# Designing a nanobody against a Marinobacter TfoX domain protein

The target is a TfoX N-terminal domain-containing protein from Marinobacter.

Target sequence: MFGLVADDVLYLKVDGESVDRFIDLGLEPFEYEKNGAKIKMSYYMAPESIFEDFEQAKEWAALAFDAALRARKSAAIATAKKKKDLHGSTL

Starting nanobody, numbered sequentially along the chain: DVQLQASGGGSVQAGGSLRLSCVASQNISSFNPIGWYRQVPGSQRERVALIYDGEPYYAGSVEGRFTISRDNAKNSIYLQMNNLKPEDSAVYYCRAADSGNYWGQGTQVTVSS

Predicted structure:
Amino acid sequence: MFGLVADDVLYLKVDGESVDRFIDLGLEPFEYEKNGAKIKMSYYMAPESIFEDFEQAKEWAALAFDAALRARKSAAIATAKKKKDLHGSTL
Amino acid sequence: DVQLQASGGGSVQAGGSLRLSCVASQNISSFNPIGWYRQVPGSQRERVALIYDGEPYYAGSVEGRFTISRDNAKNSIYLQMNNLKPEDSAVYYCRAADSGNYWGQGTQVTVSS
């Protein structure tokens, strides 16, 4: 998943390679409350320019897609390591 | 609101090392990202290193030479810079973000050949 919509706001997936592009434009992260605490996800508001400019929409969508791919790859590696560790830790 | 004070800059010969420090005026343990950026006059500020979701990210030009770290107990962010090159000469700024975007005043690094 590389985008989500909440309260009619589009949010795009980010990671450490791309997050500066969003923060530098003043775009804010998606947040929700859980057990009285605010939880921030690695999704930031899409810039308004993407709704007016197809070339901007393509560029920003590519940033989000690439961030999502890196996150899926990292999660797959972490899951495989966790299964290995659990298996290896049985006595 | 959050004040960041960067220090540790100076002049050094190529191949040398420097360690930059950035002290925050308040707790920054929840800030994401936190990092270091640099700027030479007439150019745009560029990312050097940042920590995002607990993971470090480096510009390709500094990877393997620079190490970012943090000490939440001291509200501090560090940049260890090894094997410095003349092209690393710049003003280095620390930055911490949450719902706001806070920058330090910068510290000059000058690397001479």
């Amino acid at each position: 998943m590389f985008g989500l919509v909440a309260d009619d706001v589009l949010y795009l997936k980010v990671d450490g390679e791309s997050v500066d592009r969003f923060i530098d434009l003043g775009l804010e992260p998606f947040e929700y409350e859980k057990n009285g605490a605010k939880i921030k996800m690695s999704y930031y508001m899409a810039p308004e320019s993407i709704f007016e400019d197809f070339e901007q929409a393509k560029e920003w969508a590519a940033l989000a897609f690439d961030a999502a791919l890196r996150a899926r790859k990292s999660a797959a590696i972490a899951t495989a390591k966790k299964k290995k560790d659990l298996h290896g830790s049985t006595l | 609101d959050v004040q960041l004070q960067a220090s540790g800059g100076g002049s050094v010969q190529a191949g040398g090392s420097l360690r930059l420090s950035c002290v925050a005026s308040q707790n920054i343990s929840s800030f994401n990202p936190i990092g270091w950026y640099r700027q030479v006059p007439g150019s745009q500020r560029e990312r050097v290193a940042l920590i995002y979701d607990g993971e470090p990210y480096y510009a390709g030009s500094v990877e393997g030479r620079f190490t970012i770290s943090r000490d939440n107990a001291k509200n501090s962010i560090y940049l260890q810079m090894n094997n410095l090159k003349p092209e690393d000469s710049a003003v280095y700024y620390c930055r911490a973000a949450d719902s706001g975007n806070y920058w330090g005043q910068g510290t000059q690094v000058t690397v001479s050949s």

All structures and binding outcomes described here are computed predictions rather than measurements.

## Round 1

Together, N32L, L50M, Y52W and R95Y are predicted to destabilize the complex severely. In the starting design, our first baseline, CDR3 residue Arg95 forms salt bridges with the target's helical Asp20 and Asp24. Tyr95 instead contacts target Ile23 and hydrogen-bonds to Tyr44, and the binder shifts. Met50 and Trp52 in CDR2 reach more of the target, but apparently cannot make up for the lost charge pairing.

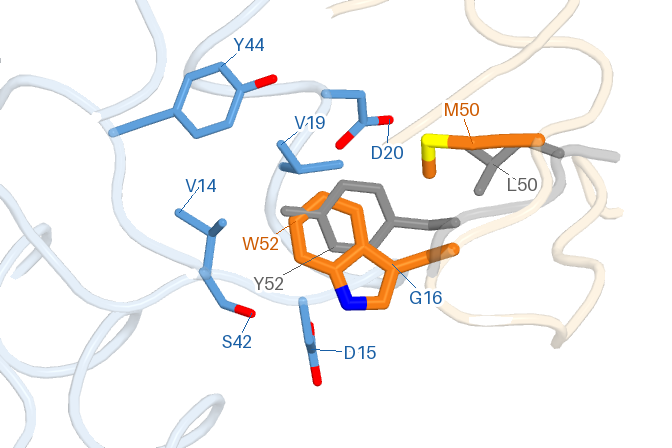
Y52W and L50M beside target Val14, Gly16 and Val19, with old side chains gray, new ones orange and target residues blue. Each close-up shows one of several predicted models, with close polar atoms joined by dashes; only those that persist from model to model count as bonds in the text.

## Round 2

The variant carrying N32K, Y52W, Y57G and D98G underperforms badly in silico. It cannot be placed reliably on the target, so any explanation rests on the baseline. Glycine removes the CDR2 ring, Tyr57, that covers target Gly16 and Glu17. Adding a lysine to CDR1 while removing an aspartate from CDR3 may also be unfavorable near target Lys40.

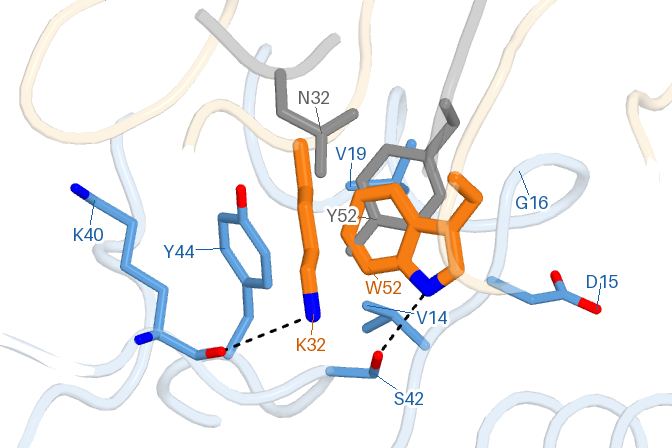
Y52W and N32K with target Val14, Val19, Lys40 and Tyr44.

## Round 3

Combining L50W, Y52Q, Y57N and R95L gives a large predicted loss. No dependable binding geometry emerges. In the baseline, the binder's Leu50, Tyr52 and Tyr57 all meet target Gly16, whose lack of a side chain lets them approach the backbone. Flexible amides probably cover this loop less well than flat rings, and Leu95 cannot form salt bridges.

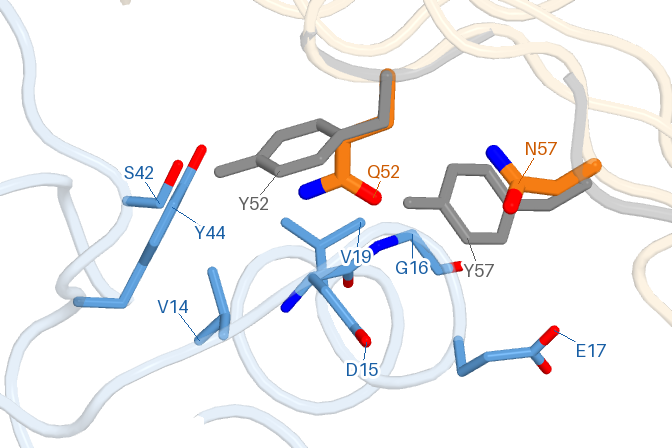
Y52Q and Y57N laid onto the baseline pose, near target Val14 to Glu17.

## Round 4

L50F, R95H, A97V and S99K are jointly predicted to be strongly deleterious. The binder's placement becomes uncertain. Histidine is shorter than arginine and mostly uncharged, making it a poor partner for the target's aspartates. Phe50 and Val97 may also crowd target Gly16 and Ile23, respectively.

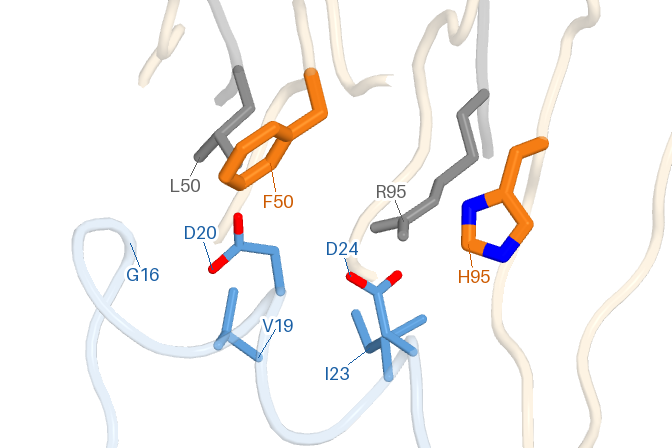
L50F and R95H with target Gly16, Asp20 and Asp24.

## Round 5

For Y52F with Y57Q, the predicted effect is clearly negative. Phe52 preserves the tyrosine's contacts with target Val14, Asp15, Gly16 and Val19, and adds Ser42 and Tyr44. Gln57 still touches target Gly16 and hydrogen-bonds to the Glu17 backbone. Elsewhere, however, the binder's Leu50 leaves Gly16 and Arg95 loses its bridge to target Asp24. Changes can thus spread beyond the substituted positions.

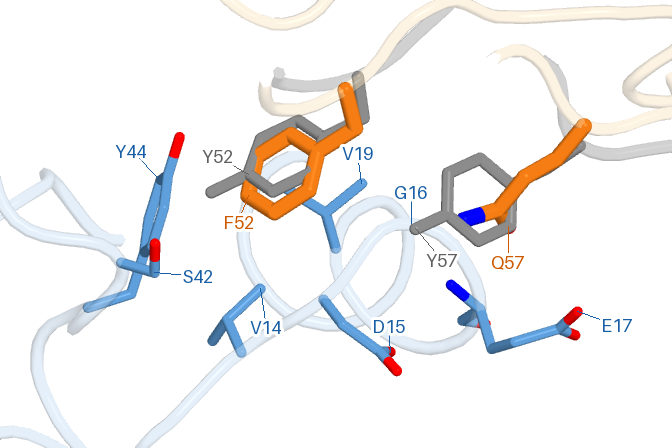
Y52F and Y57Q along target Val14 to Glu17.

## Round 6

The set P33H, L50E, D53E and D98L falls far short of the baseline in silico. The model finds no reliable arrangement. Pro33 in CDR1 normally rests against target Val19 and Ile23, a nonpolar patch that may suit histidine less well. Glu50 also brings negative charge toward an already acidic target surface.

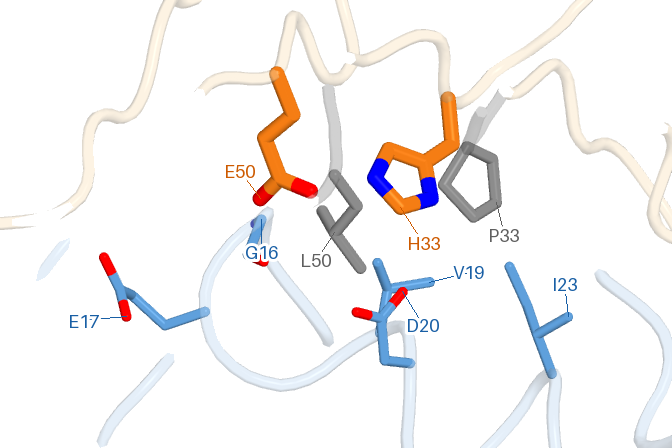
P33H and L50E with target Glu17, Val19 and Ile23.

## Round 7

Introducing Y52D and Y57E is predicted to destabilize the complex greatly. The docking is unresolved, but the chemistry suggests a cause. Two broad rings give way to carboxylates beside the target's Asp15 and Glu17, probably exchanging close packing for repulsion.

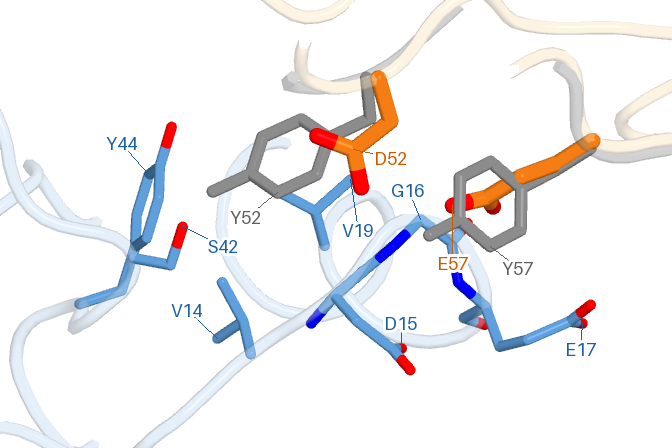
Y52D and Y57E laid onto the baseline pose, near target Asp15 and Glu17.

## Round 8

A heavy predicted loss follows P33V, Y52G, D53N and Y57M. No trustworthy pose results. Both CDR2 tyrosines are gone again, this time without added negative charge, which suggests that their coverage of the target loop matters in itself. The other two substitutions may contribute.

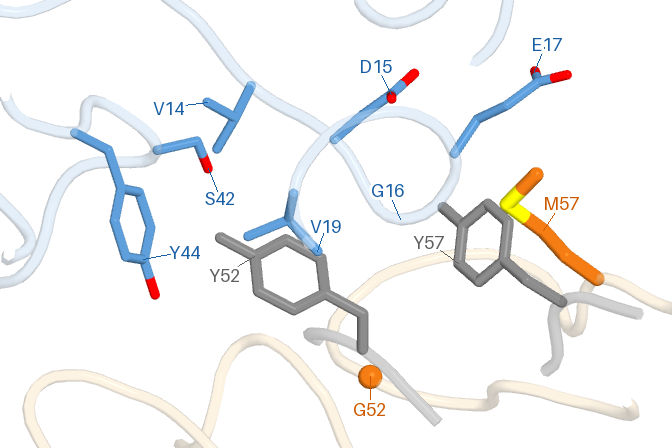
Y52G and Y57M with target Val14, Gly16 and Glu17.

## Round 9

P56L with D98N is predicted to be beneficial, and the pair enters the baseline. Position 56 in CDR2 has no persistent target contact before or after, and Asn98, like the aspartate, only grazes target Lys40. The main differences lie elsewhere. Framework Arg47 switches its salt bridge from target Glu17 to Asp20, and Tyr57 gains a hydrogen bond to the target's Gly16 backbone, while the binder's Asp53 loses one to target Ser42. Replacing proline may let CDR2 settle differently, but neither substitution is isolated.

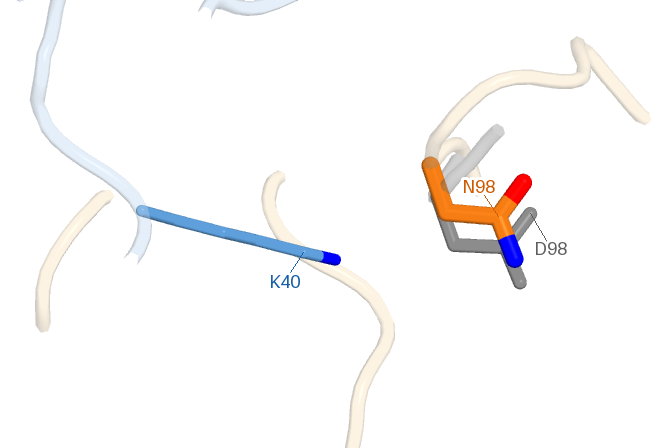
D98N beside target Lys40.

## Round 10

F31Y and S99G together are predicted to be neutral, leaving the baseline unchanged. Neither ring at CDR1 position 31 engages the target steadily, and Gly99 brushes target Glu28 and Pro29 just as serine does. The binder's Asp53 regains its hydrogen bond to target Ser42, while Ala97 loses touch with target Ile23.

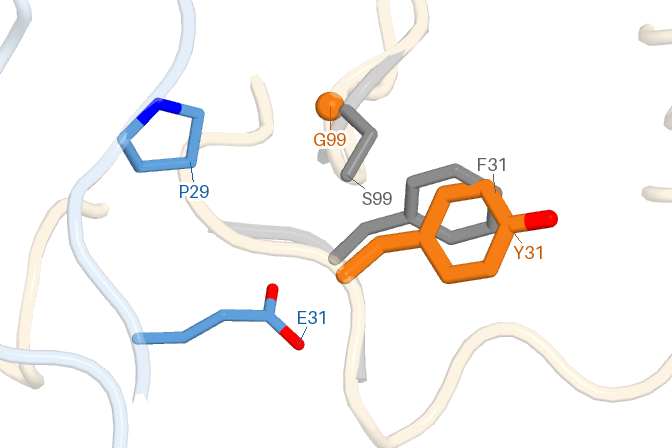
S99G and F31Y with target Pro29 and Glu31.

## Round 11

With S30I, F31Y, N32D and N98D, the design clearly outperforms the baseline in silico. All four are carried forward, restoring the original aspartate at position 98. Ile30 gives up a backbone hydrogen bond to target Lys40, but Tyr31 now lies against the target strand at Ile39 and Lys40. Asp32 and Asp98, replacing asparagines that hardly reach the target, both form salt bridges with that lysine.

Pairing one positive side chain with acids from two loops plausibly helps secure this edge of the interface. Tyr31 makes no steady contact in round 10, so its role seems to depend on the accompanying substitutions.

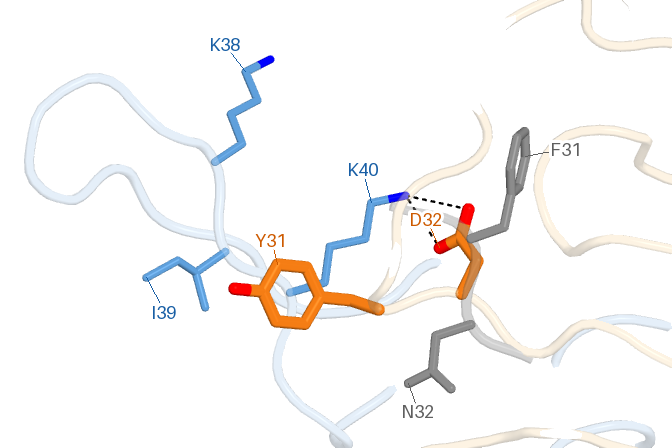
F31Y and N32D near target Ile39 and Lys40, with the old binder laid onto the new pose.

## Round 12

I34V with S99G makes essentially no predicted difference, and neither is kept. Position 34 in CDR1 has no lasting target contact with either side chain, and Gly99 gains only a glancing one with target Glu28. Trimming these peripheral residues appears to be tolerated.

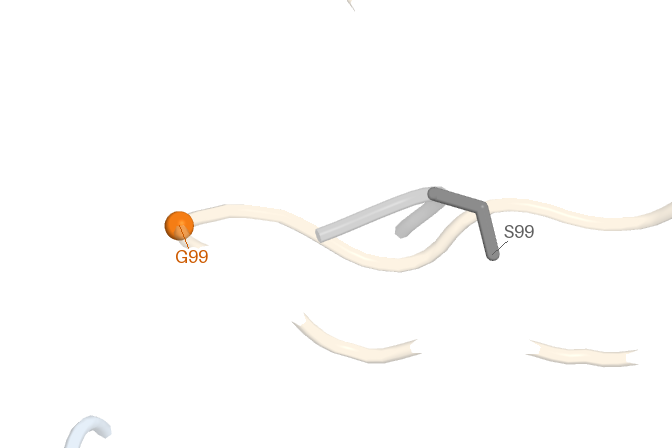
S99G, with the old binder laid onto the new pose and no target residue close enough to draw.

## Round 13

The combination S29G, Y31F, P33F and D53T is predicted to be deleterious. Phe33 keeps the proline's contacts with target Val19 and Ile23 and adds Asp20, but Phe31 lacks the tyrosine's hold on target Ile39 and Lys40. The binder's Arg95 also loses contact with target Ile23. Either the missing hydroxyl or the bulkier residue 33 could unsettle CDR1.

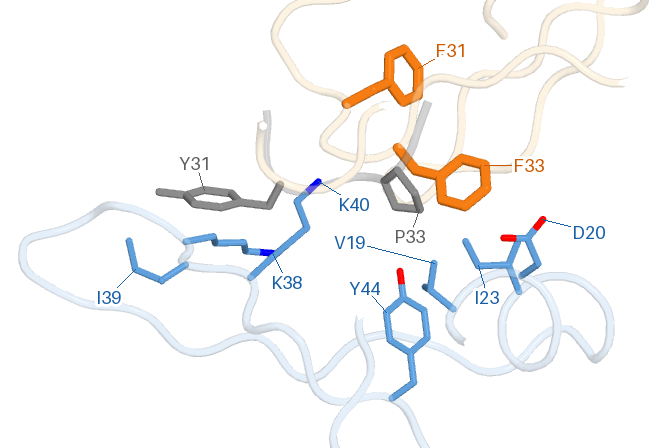
P33F and Y31F with target Val19, Ile23, Ile39 and Lys40.

## Round 14

Y31F, D32N, Y52F and R95I produce a steep predicted loss. Asn32 still touches target Lys40 and Ile95 still touches target Ile23, but their salt bridges, to Lys40 and Asp24, disappear. Phe31 disengages, and the binder moves, taking Pro33 off the target helix. Neutral side chains seem unable to hold the original orientation, even though Phe52 retains the tyrosine's packing.

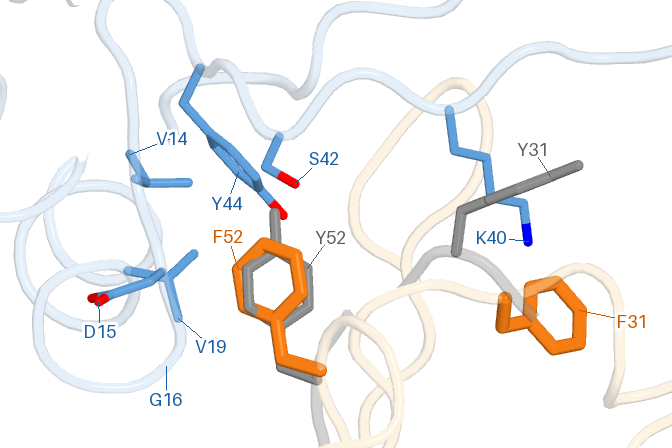
Y52F and Y31F with target Val14, Val19, Lys40 and Ser42.

## Round 15

The predicted effect of S29K, D32E, P33Y and R95S is strongly negative. The complex is too uncertain to assign contacts. Glu32 preserves the charge facing target Lys40, but Lys29 adds a like charge near that lysine. Ser95 is short and neutral, and cannot reproduce the bridge to target Asp24.

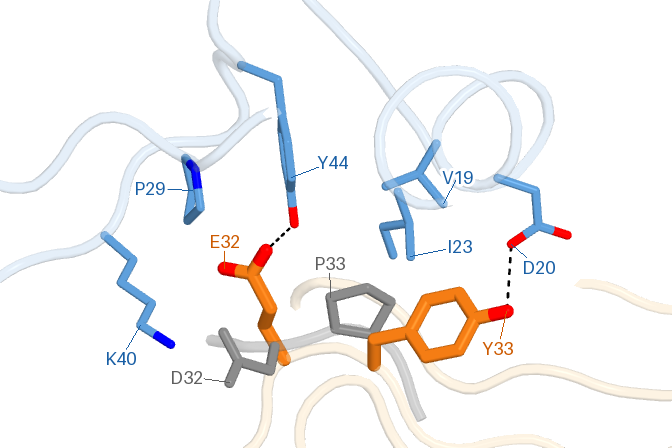
P33Y and D32E with target Val19, Ile23 and Lys40.

## Round 16

S29Y, P33S, L50F and R95L are predicted to be highly deleterious as a group. No convincing pose is found. Ser33 offers less nonpolar surface to target Val19 and Ile23. Leu95 might suit Ile23, but would leave target Asp24 without its partner.

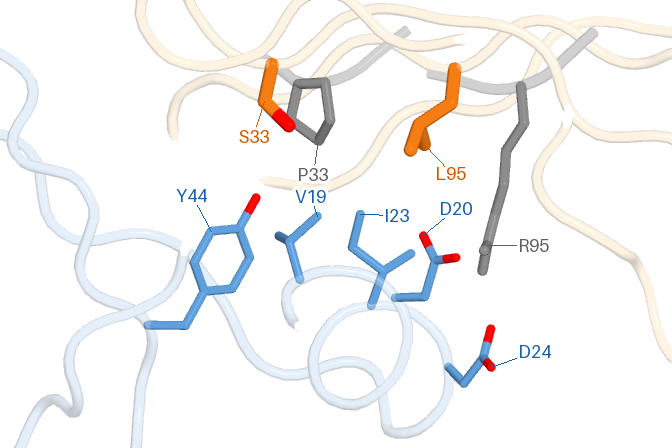
R95L and P33S with target Val19, Ile23 and Asp24.

## Round 17

Pairing Y31W with R95N underperforms by a wide margin in silico. The binding mode is undefined. Tryptophan may fit poorly against target Ile39 and Lys40, while asparagine lacks the reach and charge that arginine offers target Asp24. Other large losses accompanying position 95 substitutions make R95N the likelier cause.

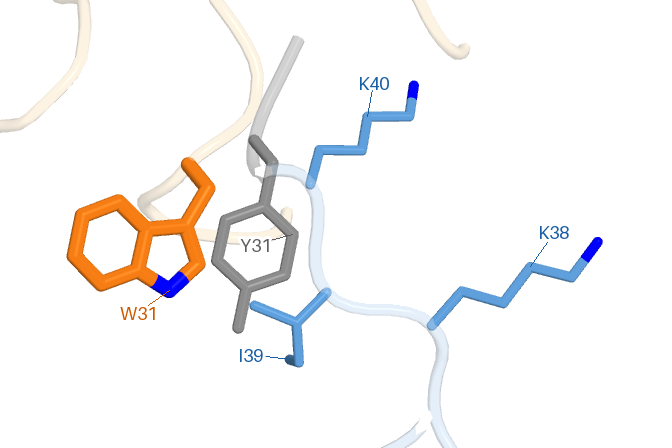
Y31W beside target Lys38, Ile39 and Lys40.

## Round 18

Together, S29D, Y31D, D32Y and R95W are predicted to destabilize the complex markedly. Neither new aspartate engages the target steadily, and Tyr32 touches target Lys40 without a salt bridge, suggesting that the placement of an acid matters. Trp95 keeps contact with target Ile23 but loses the Asp24 bridge. The binder shifts, and Pro33 again leaves the target helix.

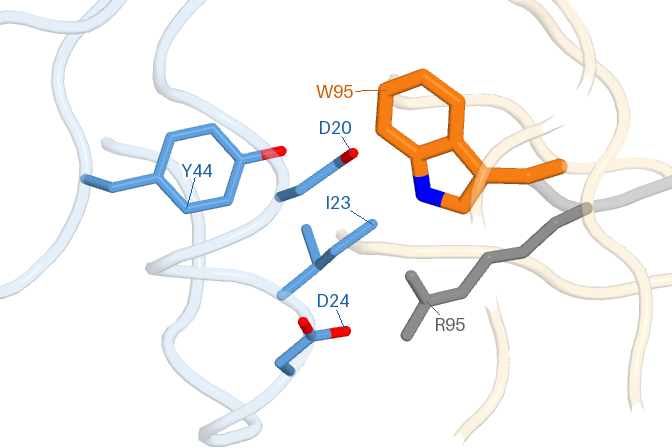
R95W with target Asp20, Ile23, Asp24 and Tyr44.

## Round 19

L50Q with Y52R gives a large predicted loss. The binder has no well-defined position. Although arginine might seem suited to the acidic target loop, Tyr52 also covers target Val14 and Val19. Losing that ring along with the nonpolar Leu50 probably outweighs any attraction between charges.

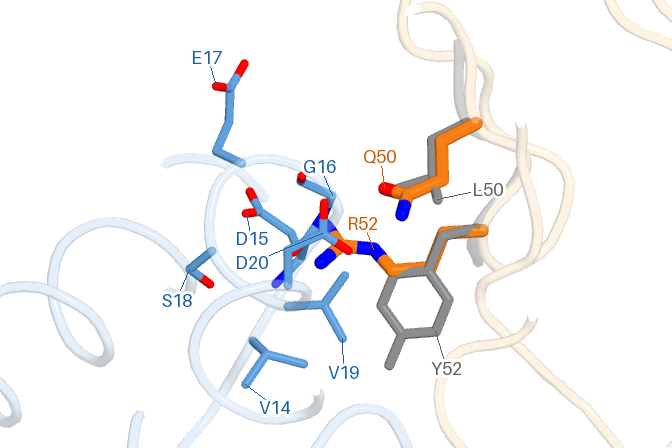
Y52R and L50Q laid onto the baseline pose, near target Val14, Gly16 and Val19.

## What the predictions favor

The best design comes from round 11 and carries S30I, F31Y, N32D and P56L. It far outperforms the starting nanobody in silico, with a confidently modelled interface.

Final sequence: DVQLQASGGGSVQAGGSLRLSCVASQNISIYDPIGWYRQVPGSQRERVALIYDGELYYAGSVEGRFTISRDNAKNSIYLQMNNLKPEDSAVYYCRAADSGNYWGQGTQVTVSS

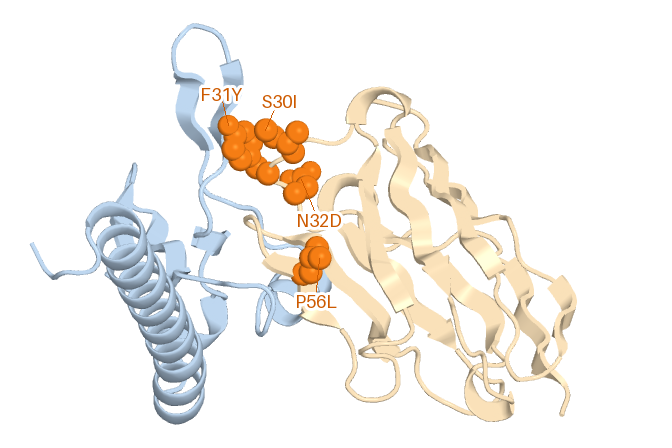
The final complex, with the target pale blue, the binder pale orange and side chains that differ from the start as orange spheres.

At the target helix, the predictions favor positive charge beside nonpolar packing. The binder's Arg47 pairs with target Asp20, which also accepts a hydrogen bond from framework Tyr37. Arg95 pairs with target Asp24 and lies against Ile23, while the compact Pro33 covers target Val19 and Ile23.

At the target loop from Val14 to Glu17, they favor the binder's Tyr52 and Tyr57 rings, supported by the nonpolar Leu50. Around target Ile39 and Lys40, they favor Tyr31 for packing, with Asp32 and Asp98 for salt bridges.

Substitutions always come in groups here, so individual contributions remain inferences. Even so, the predictions argue against replacing Arg95 or Pro33, removing the CDR2 rings, putting charged or polar residues at position 50, or neutralizing the acids that now flank target Lys40.